# Nanobody substitutions against a DUF433 protein

The target is a bacterial DUF433 domain-containing protein.

Target sequence: MQKYQGLIVSDPKIMMGKPVIAGTRITVELILEKLAAGETIEQILEAHPRLTREAIQAALAFAADALRSDVVYPINEAAK

Starting nanobody, numbered sequentially along its chain: QVQLVESGGGLVQAGGSLTLSCVASGRSIIYYSMGWFRQAPGKEREFVAAINADDGSTNYADSVKGRFTISRDDAKNTVYLQMNSLKPEETAVYYCAASKSDKGIYDPAKVNYWGQGTQVTVSS

Predicted starting complex, target first:
């Protein structure tokens, strides 16, 4: 299964260009915030009928890829 | 905490137009469903229009459909209500509303934040 191909898009006219789930205004960051707050995937899907489990997985994969592609910070700078 | 401040109300002749604004402060409203309600003297607060957080879709009360338009400007943290072809029956205090729930924006009891209201008076 390809990770987030086609499910994560950026359009400057939508949420100021933040990565969103295609066809929605639901940002990757909102999904991450909900998961970090302890919401289950099932709770998120019920609250957001436009989302699918695949879209939530794509948001997680996008975030992981973004971290992996960033410059590796020395431990002293990561303390910031 | 979100504070909502409406403006743009006033006196207008029947058939006229008016644009209401609702400026939010405290937090960004980009993740909130936003809406407008109104309350005429002696009546219950009633739904007018909403714009959905998840997909940006809009919904209107049947009595205003085709004449009123809700929109949002995320960069200005502001919601607008364009009111055209106003009728005297639309004289009311208009309230900006914000809800974390798309369904909650239609139910006054489930709205999370209310503005103070702005008076709109439509004379015949």
């Amino acid at each position: 299964m390809q990770k987030y191909q086609g499910l994560i898009v950026s359009d400057p006219k939508i949420m100021m260009g933040k990565p969103v789930i295609a066809g929605t205004r639901i940002t990757v960051e909102l999904i991450l915030e909900k998961l970090a707050a302890g919401e289950t995937i099932e709770q998120i899907l019920e609250a957001h009928p436009r989302l699918t489990r695949e879209a939530i997985q794509a948001a997680l994969a996008f975030a992981a890829d973004a971290l992996r592609s960033d410059v590796v910070y020395p431990i002293n700078e990561a303390a910031k | 905490q979100v504070q909502l401040v409406e403006s743009g109300g006033g006196l207008v002749q029947a058939g006229g137009s008016l644009t209401l604004s609702c400026v939010a402060s405290g937090r960004s409203i980009i993740y909130y469903s936003m809406g407008w309600f109104r309350q005429a003297p002696g009546k219950e607060r009633e739904f007018v229009a909403a714009i959905n957080a998840d997909d940006g879709s809009t919904n209107y009360a049947d009595s205003v459909k085709g004449r009123f338009t809700i929109s949002r400007d995320d960069a200005k943290n502001t919601v607008y209500l364009q009111m055209n072809s106003l009728k005297p029956e639309e004289t009311a205090v208009y309230y900006c509303a914000a809800s974390k729930s798309d369904k909650g924006i239609y139910d006054p009891a489930k709205v999370n934040y209310w503005g103070q209201g702005t008076q709109v008076t439509v004379s015949s």

All structures and binding effects were predicted by evaluating computer-modelled interfaces, and none was measured.

## Step 1: I30D and D102S

With I30D in CDR1 and D102S in CDR3, the nanobody was predicted to bind better. D30 kept isoleucine's packing against target M15 and added a salt bridge to target R25. D102 had made no stable contact, whereas S102 hydrogen-bonded to the backbone of target A47, including through its own backbone.

Elsewhere, binder R27 paired with target E33, and binder Y31 traded a hydrogen bond to target T27 for one to K18. Either substitution could have supplied the gain. This variant became the reference, the design on which subsequent steps were built.

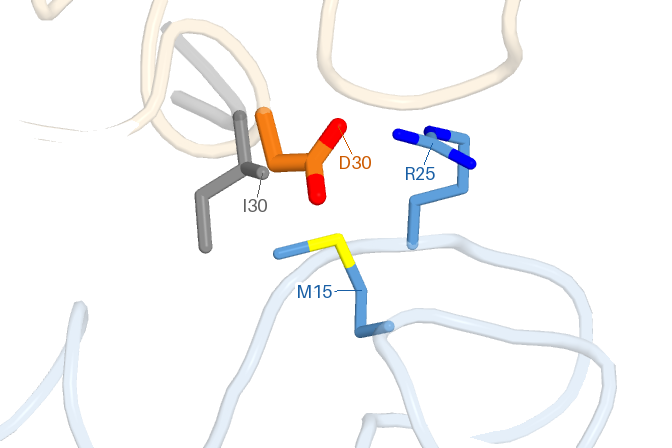
I30D beside target M15 and R25, with the old side chain gray, the new one orange and target residues blue. The close-ups each come from a single predicted structure, whose polar contacts are dashed; some don't hold up in repeat predictions, and the text doesn't count them.

## Step 2: Y31H and K100S

Y31H in CDR1 and K100S in CDR3 left predicted binding about the same. Y31 had packed against target M15 and E29 and hydrogen-bonded to K18 and E29; the smaller histidine lay against M15, T27 and L30. K100's backbone hydrogen bond to target K34 gave way to a glancing contact between serine and target H48.

Binder D30 gained a backbone hydrogen bond to target R25, while binder R27 lost its salt bridge. Gains and losses may have cancelled, and the reference stayed.

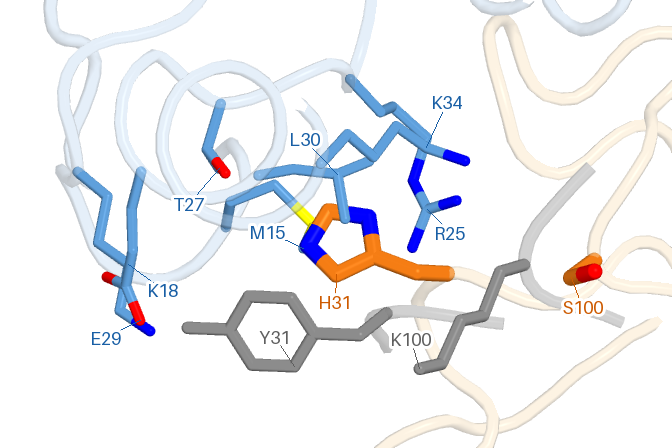
Y31H and K100S with target M15, K18, R25, T27, E29, L30 and K34.

## Step 3: R27S, D54E and K103N

Together, R27S, D54E and K103N were predicted to impair binding severely, and were dropped. No reliable pose emerged, so only the old contacts offered clues. In CDR2, D54 had bonded backbone to backbone with target R25, packed against I26 and H48, and hydrogen-bonded to H48. Glutamate kept the charge but may have been too long. Binder R27's salt bridge and K103's contacts with target E46 and P49 were also at stake.

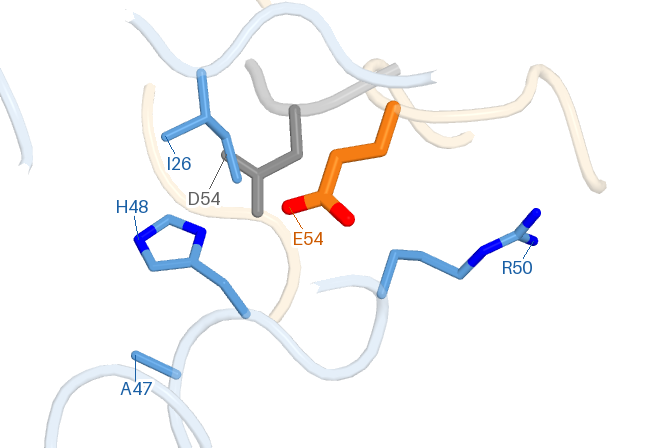
D54E near target I26, A47, H48 and R50.

## Step 4: D55V and S102I

The predicted effect of D55V with S102I was strongly negative, and the reference was retained. The variant could not be placed with confidence. Valine could not reproduce the salt bridge from CDR2's D55 to target R50, and isoleucine lacked serine's hydroxyl beside target A47. Either loss might have mattered.

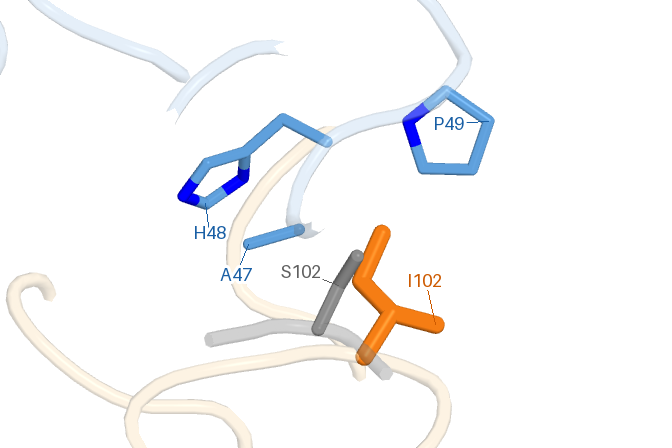
S102I beside target A47, H48 and P49.

## Step 5: Y31F, A53G and S102P

The variant carrying Y31F, A53G and S102P was predicted to bind worse and was set aside. Without tyrosine's hydroxyl, F31 lost the hydrogen bonds to target K18 and E29 and packed against L30 and E33. In CDR2, glycine only grazed target R25, as alanine had.

Proline, which has no backbone NH, merely brushed target A47 and H48 in place of serine's hydrogen bonding. Neighbouring S101 and K103 also lost packing, suggesting a disturbed CDR3.

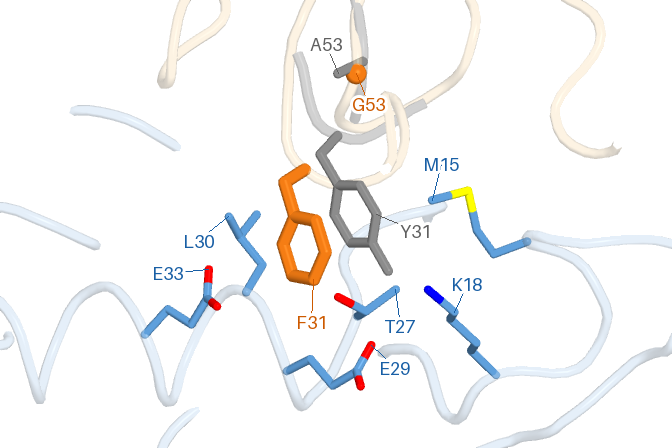
Y31F and A53G with target M15, K18, T27, E29, L30 and E33.

## Step 6: S101V and S102R

S101V and S102R in CDR3 were expected to reduce affinity sharply and were not kept. Both serines had contacted target A47, S101 by packing and S102 by hydrogen bonding. The new pose was uncertain, but a branched valine and a long, charged arginine may have hindered that close approach.

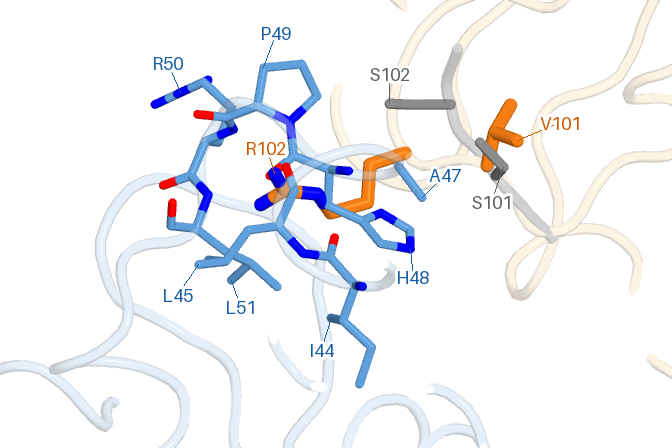
S101V and S102R, laid onto the earlier pose, near target A47, H48, P49 and R50.

## Step 7: D30N, Y31R and S102Y

Combining D30N, Y31R and S102Y was predicted to destabilize the complex greatly, so the reference stood. No dependable arrangement was found. Asparagine removed the charge that had paired with target R25, while arginine replaced a ring on target M15 with a positive charge near K18. Tyrosine added bulk beside target A47, another possible cause.

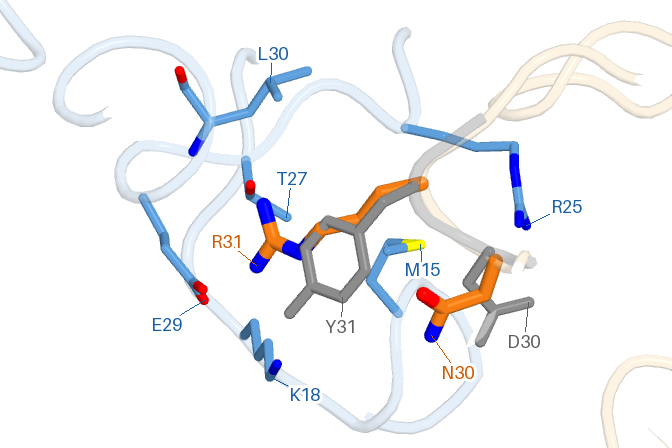
Y31R and D30N, laid onto the earlier pose, near target M15, K18, R25 and E29.

## Step 8: D54Y, D55N and G56V

With D54Y, D55N and G56V, all in CDR2, the binder was predicted to bind far worse and was discarded. Its placement was unresolved. The loop lost the aspartates that had engaged target H48 and R50, plausibly a poor change opposite a basic surface. Valine's effect, where glycine had scarcely reached target R25, could not be separated.

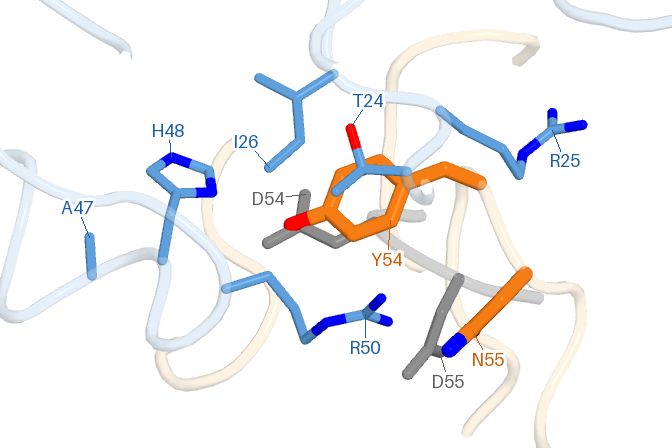
D54Y and D55N, laid onto the earlier pose, near target R25, I26, H48 and R50.

## Step 9: D54Y and S102Q

D54Y paired with S102Q was predicted to impair binding heavily, leaving the reference in place. The model settled on no convincing pose. Binder D55 was intact this time, so its charge was not enough to rescue the pair. Larger side chains at 54 and 102 may have crowded the adjacent target residues H48 and A47.

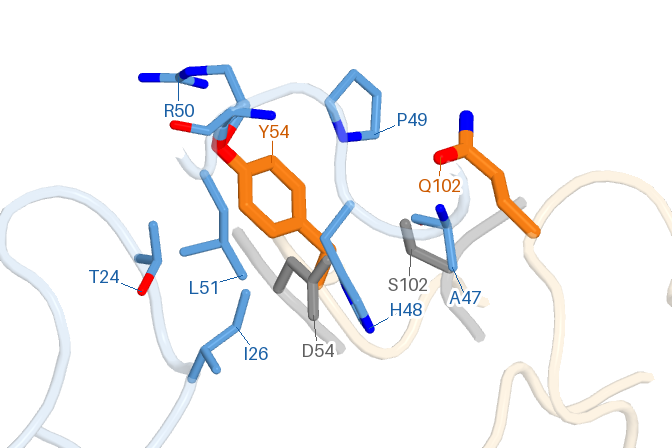
D54Y and S102Q near target I26, A47, H48 and P49.

## Step 10: D54R and K100N

For D54R with K100N, the predicted effect was strongly negative, and neither was adopted. The binding mode was uncertain. Arginine reversed the charge near target R25 and R50, which could have caused repulsion. K100 seemed the less likely culprit, since its bond to target K34 had been lost in step 2 without a net penalty.

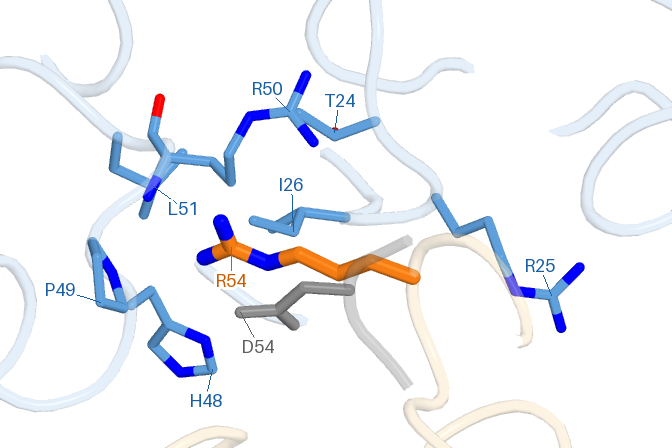
D54R, laid onto the earlier pose, near target R25, I26, H48 and R50.

## Step 11: S102D and K103L

S102D and K103L were expected to reduce affinity greatly and were abandoned. No trustworthy pose was obtained. Position 102 returned to the aspartate that had lacked steady contacts, while leucine could not supply lysine's side-chain hydrogen bonding. CDR3 also became more negative near target E46, perhaps unfavorably.

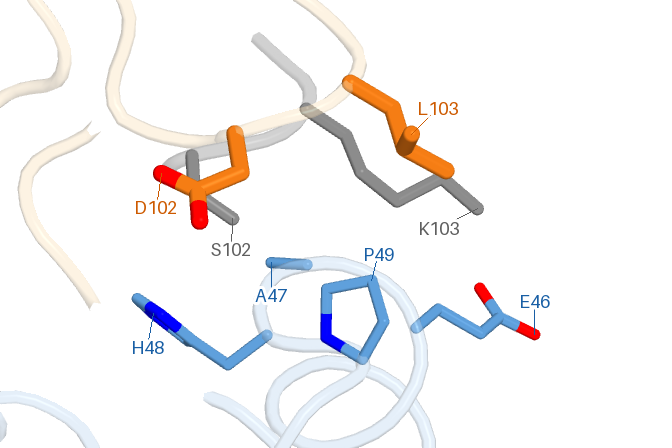
K103L and S102D beside target E46, A47, H48 and P49.

## Step 12: R27S and K103G

R27S with K103G was predicted to destabilize the complex severely, and the reference was unchanged. The geometry remained in doubt. Serine could not form the salt bridge to target E33, and glycine had no side chain to lay against target E46 and P49. Since that bridge had also vanished in step 2 at no net cost, K103G was the likelier cause.

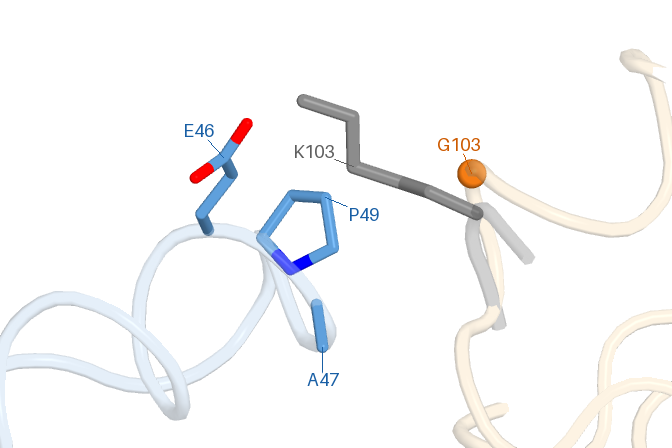
K103G beside target E46, A47 and P49.

## Step 13: G56E and S102L

G56E and S102L were expected to leave affinity essentially unchanged, and the reference stayed. Where glycine had hardly met target R25, glutamate packed against it and formed a salt bridge. Leucine exchanged serine's hydrogen bonding for packing on target A47 and P49, so a larger residue could be accommodated at 102.

The pose shifted, however. Binder D30 and Y31 left target M15, and Y31 moved against E33 and K34. The new contacts may only have compensated for those lost.

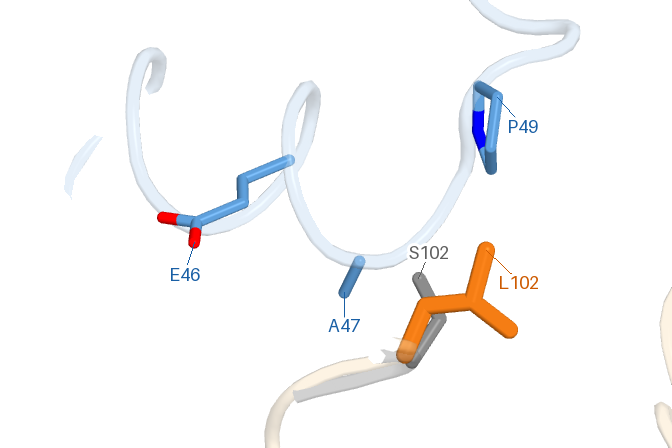
S102L near target E46, A47 and P49, with the old binder laid onto the new pose.

## Step 14: D55G and K100Y

A nanobody bearing D55G and K100Y was predicted to bind much worse and was not pursued. It lacked a well-defined pose. Glycine removed the carboxylate that had paired with target R50, echoing steps 4 and 8. The bulky tyrosine near target K34 may have contributed too.

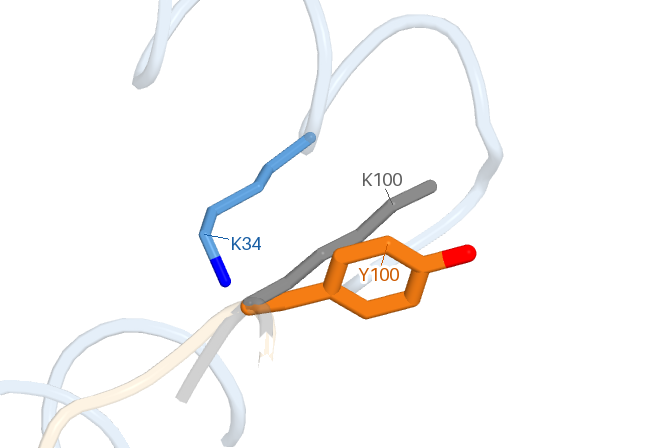
K100Y, laid onto the earlier pose, beside target K34.

## Step 15: D30G and D55G

D30G together with D55G was predicted to impair binding drastically, so the reference held. The model could not position the binder reliably. The aspartates had formed salt bridges with target R25 and R50, respectively. Glycines removed those charges and may also have loosened both loops.

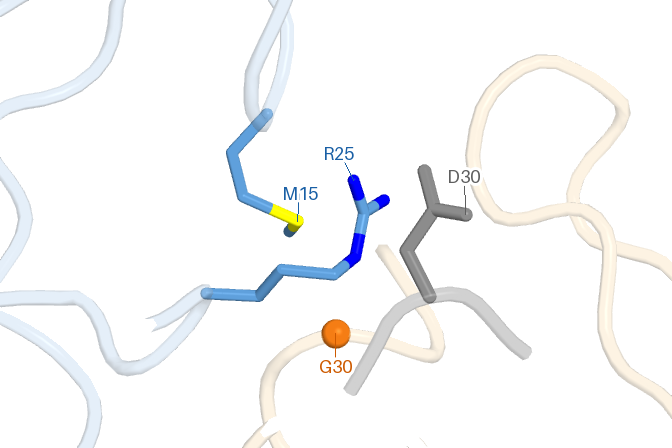
D30G beside target M15 and R25.

## Step 16: Y31K, S101Q and S102G

The predicted effect of Y31K, S101Q and S102G was strongly negative, and none was retained. No clear pose resulted. Like arginine in step 7, lysine replaced the ring on target M15 with a flexible cation. A longer glutamine and a more mobile glycine might also have unsettled CDR3 against target A47.

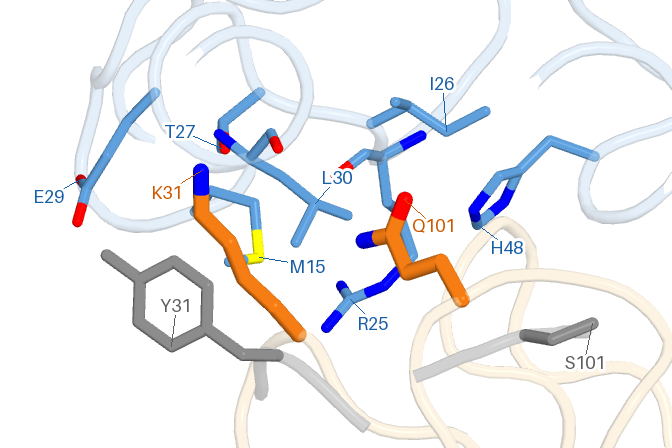
Y31K and S101Q, laid onto the earlier pose, near target M15, T27, E29 and H48.

## Step 17: A53E, D54M and S102L

A53E, D54M and S102L were expected to reduce affinity steeply and were left behind. The interface could not be modelled confidently. Leucine at 102 had been tolerated in step 13, which pointed toward CDR2. Methionine lacked aspartate's carboxylate for target H48, and glutamate may not have fitted where alanine had lightly touched target R25.

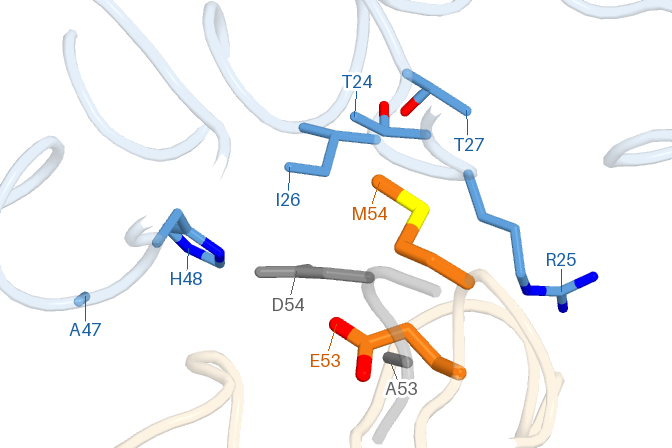
D54M and A53E, laid onto the earlier pose, near target R25, I26 and H48.

## Step 18: D30I, S102D and K103R

With D30I, S102D and K103R, the design was predicted to bind far worse, and the reference remained. Its pose was unreliable. The first two substitutions undid step 1, restoring residues that had not bonded to target R25 or A47. Arginine preserved the charge at 103, but its broader tip may have fitted poorly against target E46 and P49.

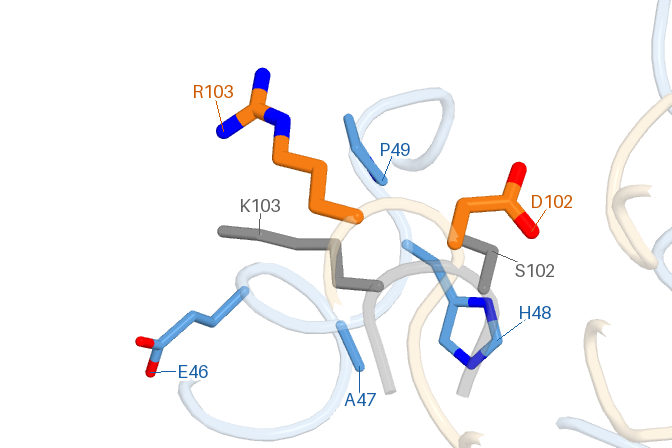
K103R and S102D beside target E46, A47, H48 and P49.

## Step 19: Y31H, G56I and V111Y

Y31H, G56I and V111Y were predicted to improve binding greatly, and this variant became the reference. H31 gave up tyrosine's bonds to target K18 and E29, but packed against M15, T27 and L30 and hydrogen-bonded to T27. I56 packed against target R25, probably along its aliphatic stem, which glycine had only grazed. In CDR3, neither valine nor tyrosine at 111 made steady target contact, so the contacts did not explain any effect there.

Binder D30 gained a backbone hydrogen bond to target R25, while K100 lost its bond to target K34 and S102 lost some bonding to A47. No substitution could be credited alone, and Y31H had brought no net gain alongside K100S.

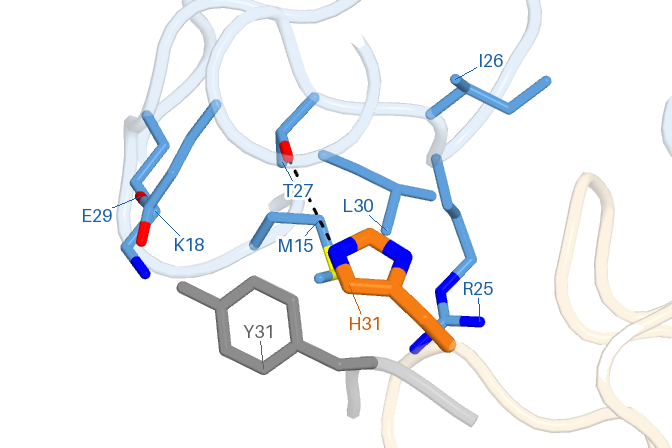
Y31H with target M15, K18, R25, I26, T27, E29 and L30.

## The final design

The step 19 design was the best overall, carrying I30D, Y31H, G56I, D102S and V111Y. It was predicted to bind far better than the start, with moderate confidence in its modelled interface.

Final sequence: QVQLVESGGGLVQAGGSLTLSCVASGRSIDHYSMGWFRQAPGKEREFVAAINADDISTNYADSVKGRFTISRDDAKNTVYLQMNSLKPEETAVYYCAASKSSKGIYDPAKYNYWGQGTQVTVSS

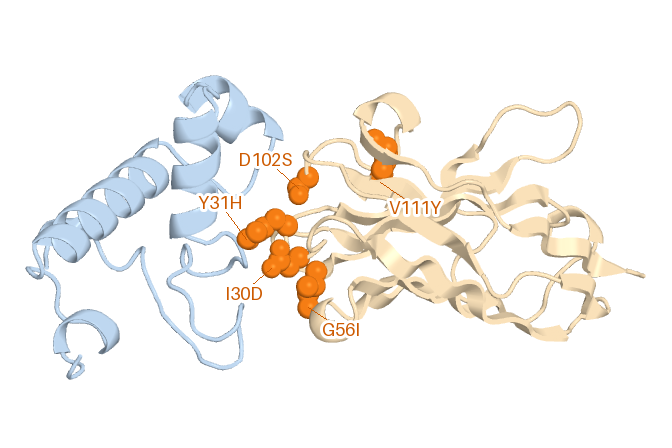
The final complex, with the target pale blue, the binder pale orange and side chains that differ from the start as orange spheres.

## What the predictions favor

The predictions favored surrounding target R25. In the final model it met the backbones of binder D30, A53 and D54, packed against I56, and formed a salt bridge with framework D74, despite the like charge of nearby binder R72. D30's earlier salt bridge was no longer evident.

CDR2 appeared to need short, acidic side chains: D54 against target I26 and H48, and D55 opposite R50. In CDR1, the favored combination put aspartate at 30 on target M15 and a compact, polar ring at 31 against M15, T27 and L30. In CDR3, it put serines at 101 and 102 against target A47, although leucine at 102 was tolerated with G56E. Lysine at 103 packed against target P49 and formed a salt bridge with E46.

Since every step combined substitutions, these preferences remain inferences. The predictions argued against replacing binder D54, D55 or K103, even with the same charge at 54 or 103, and against long cations at 31 or proline at 102.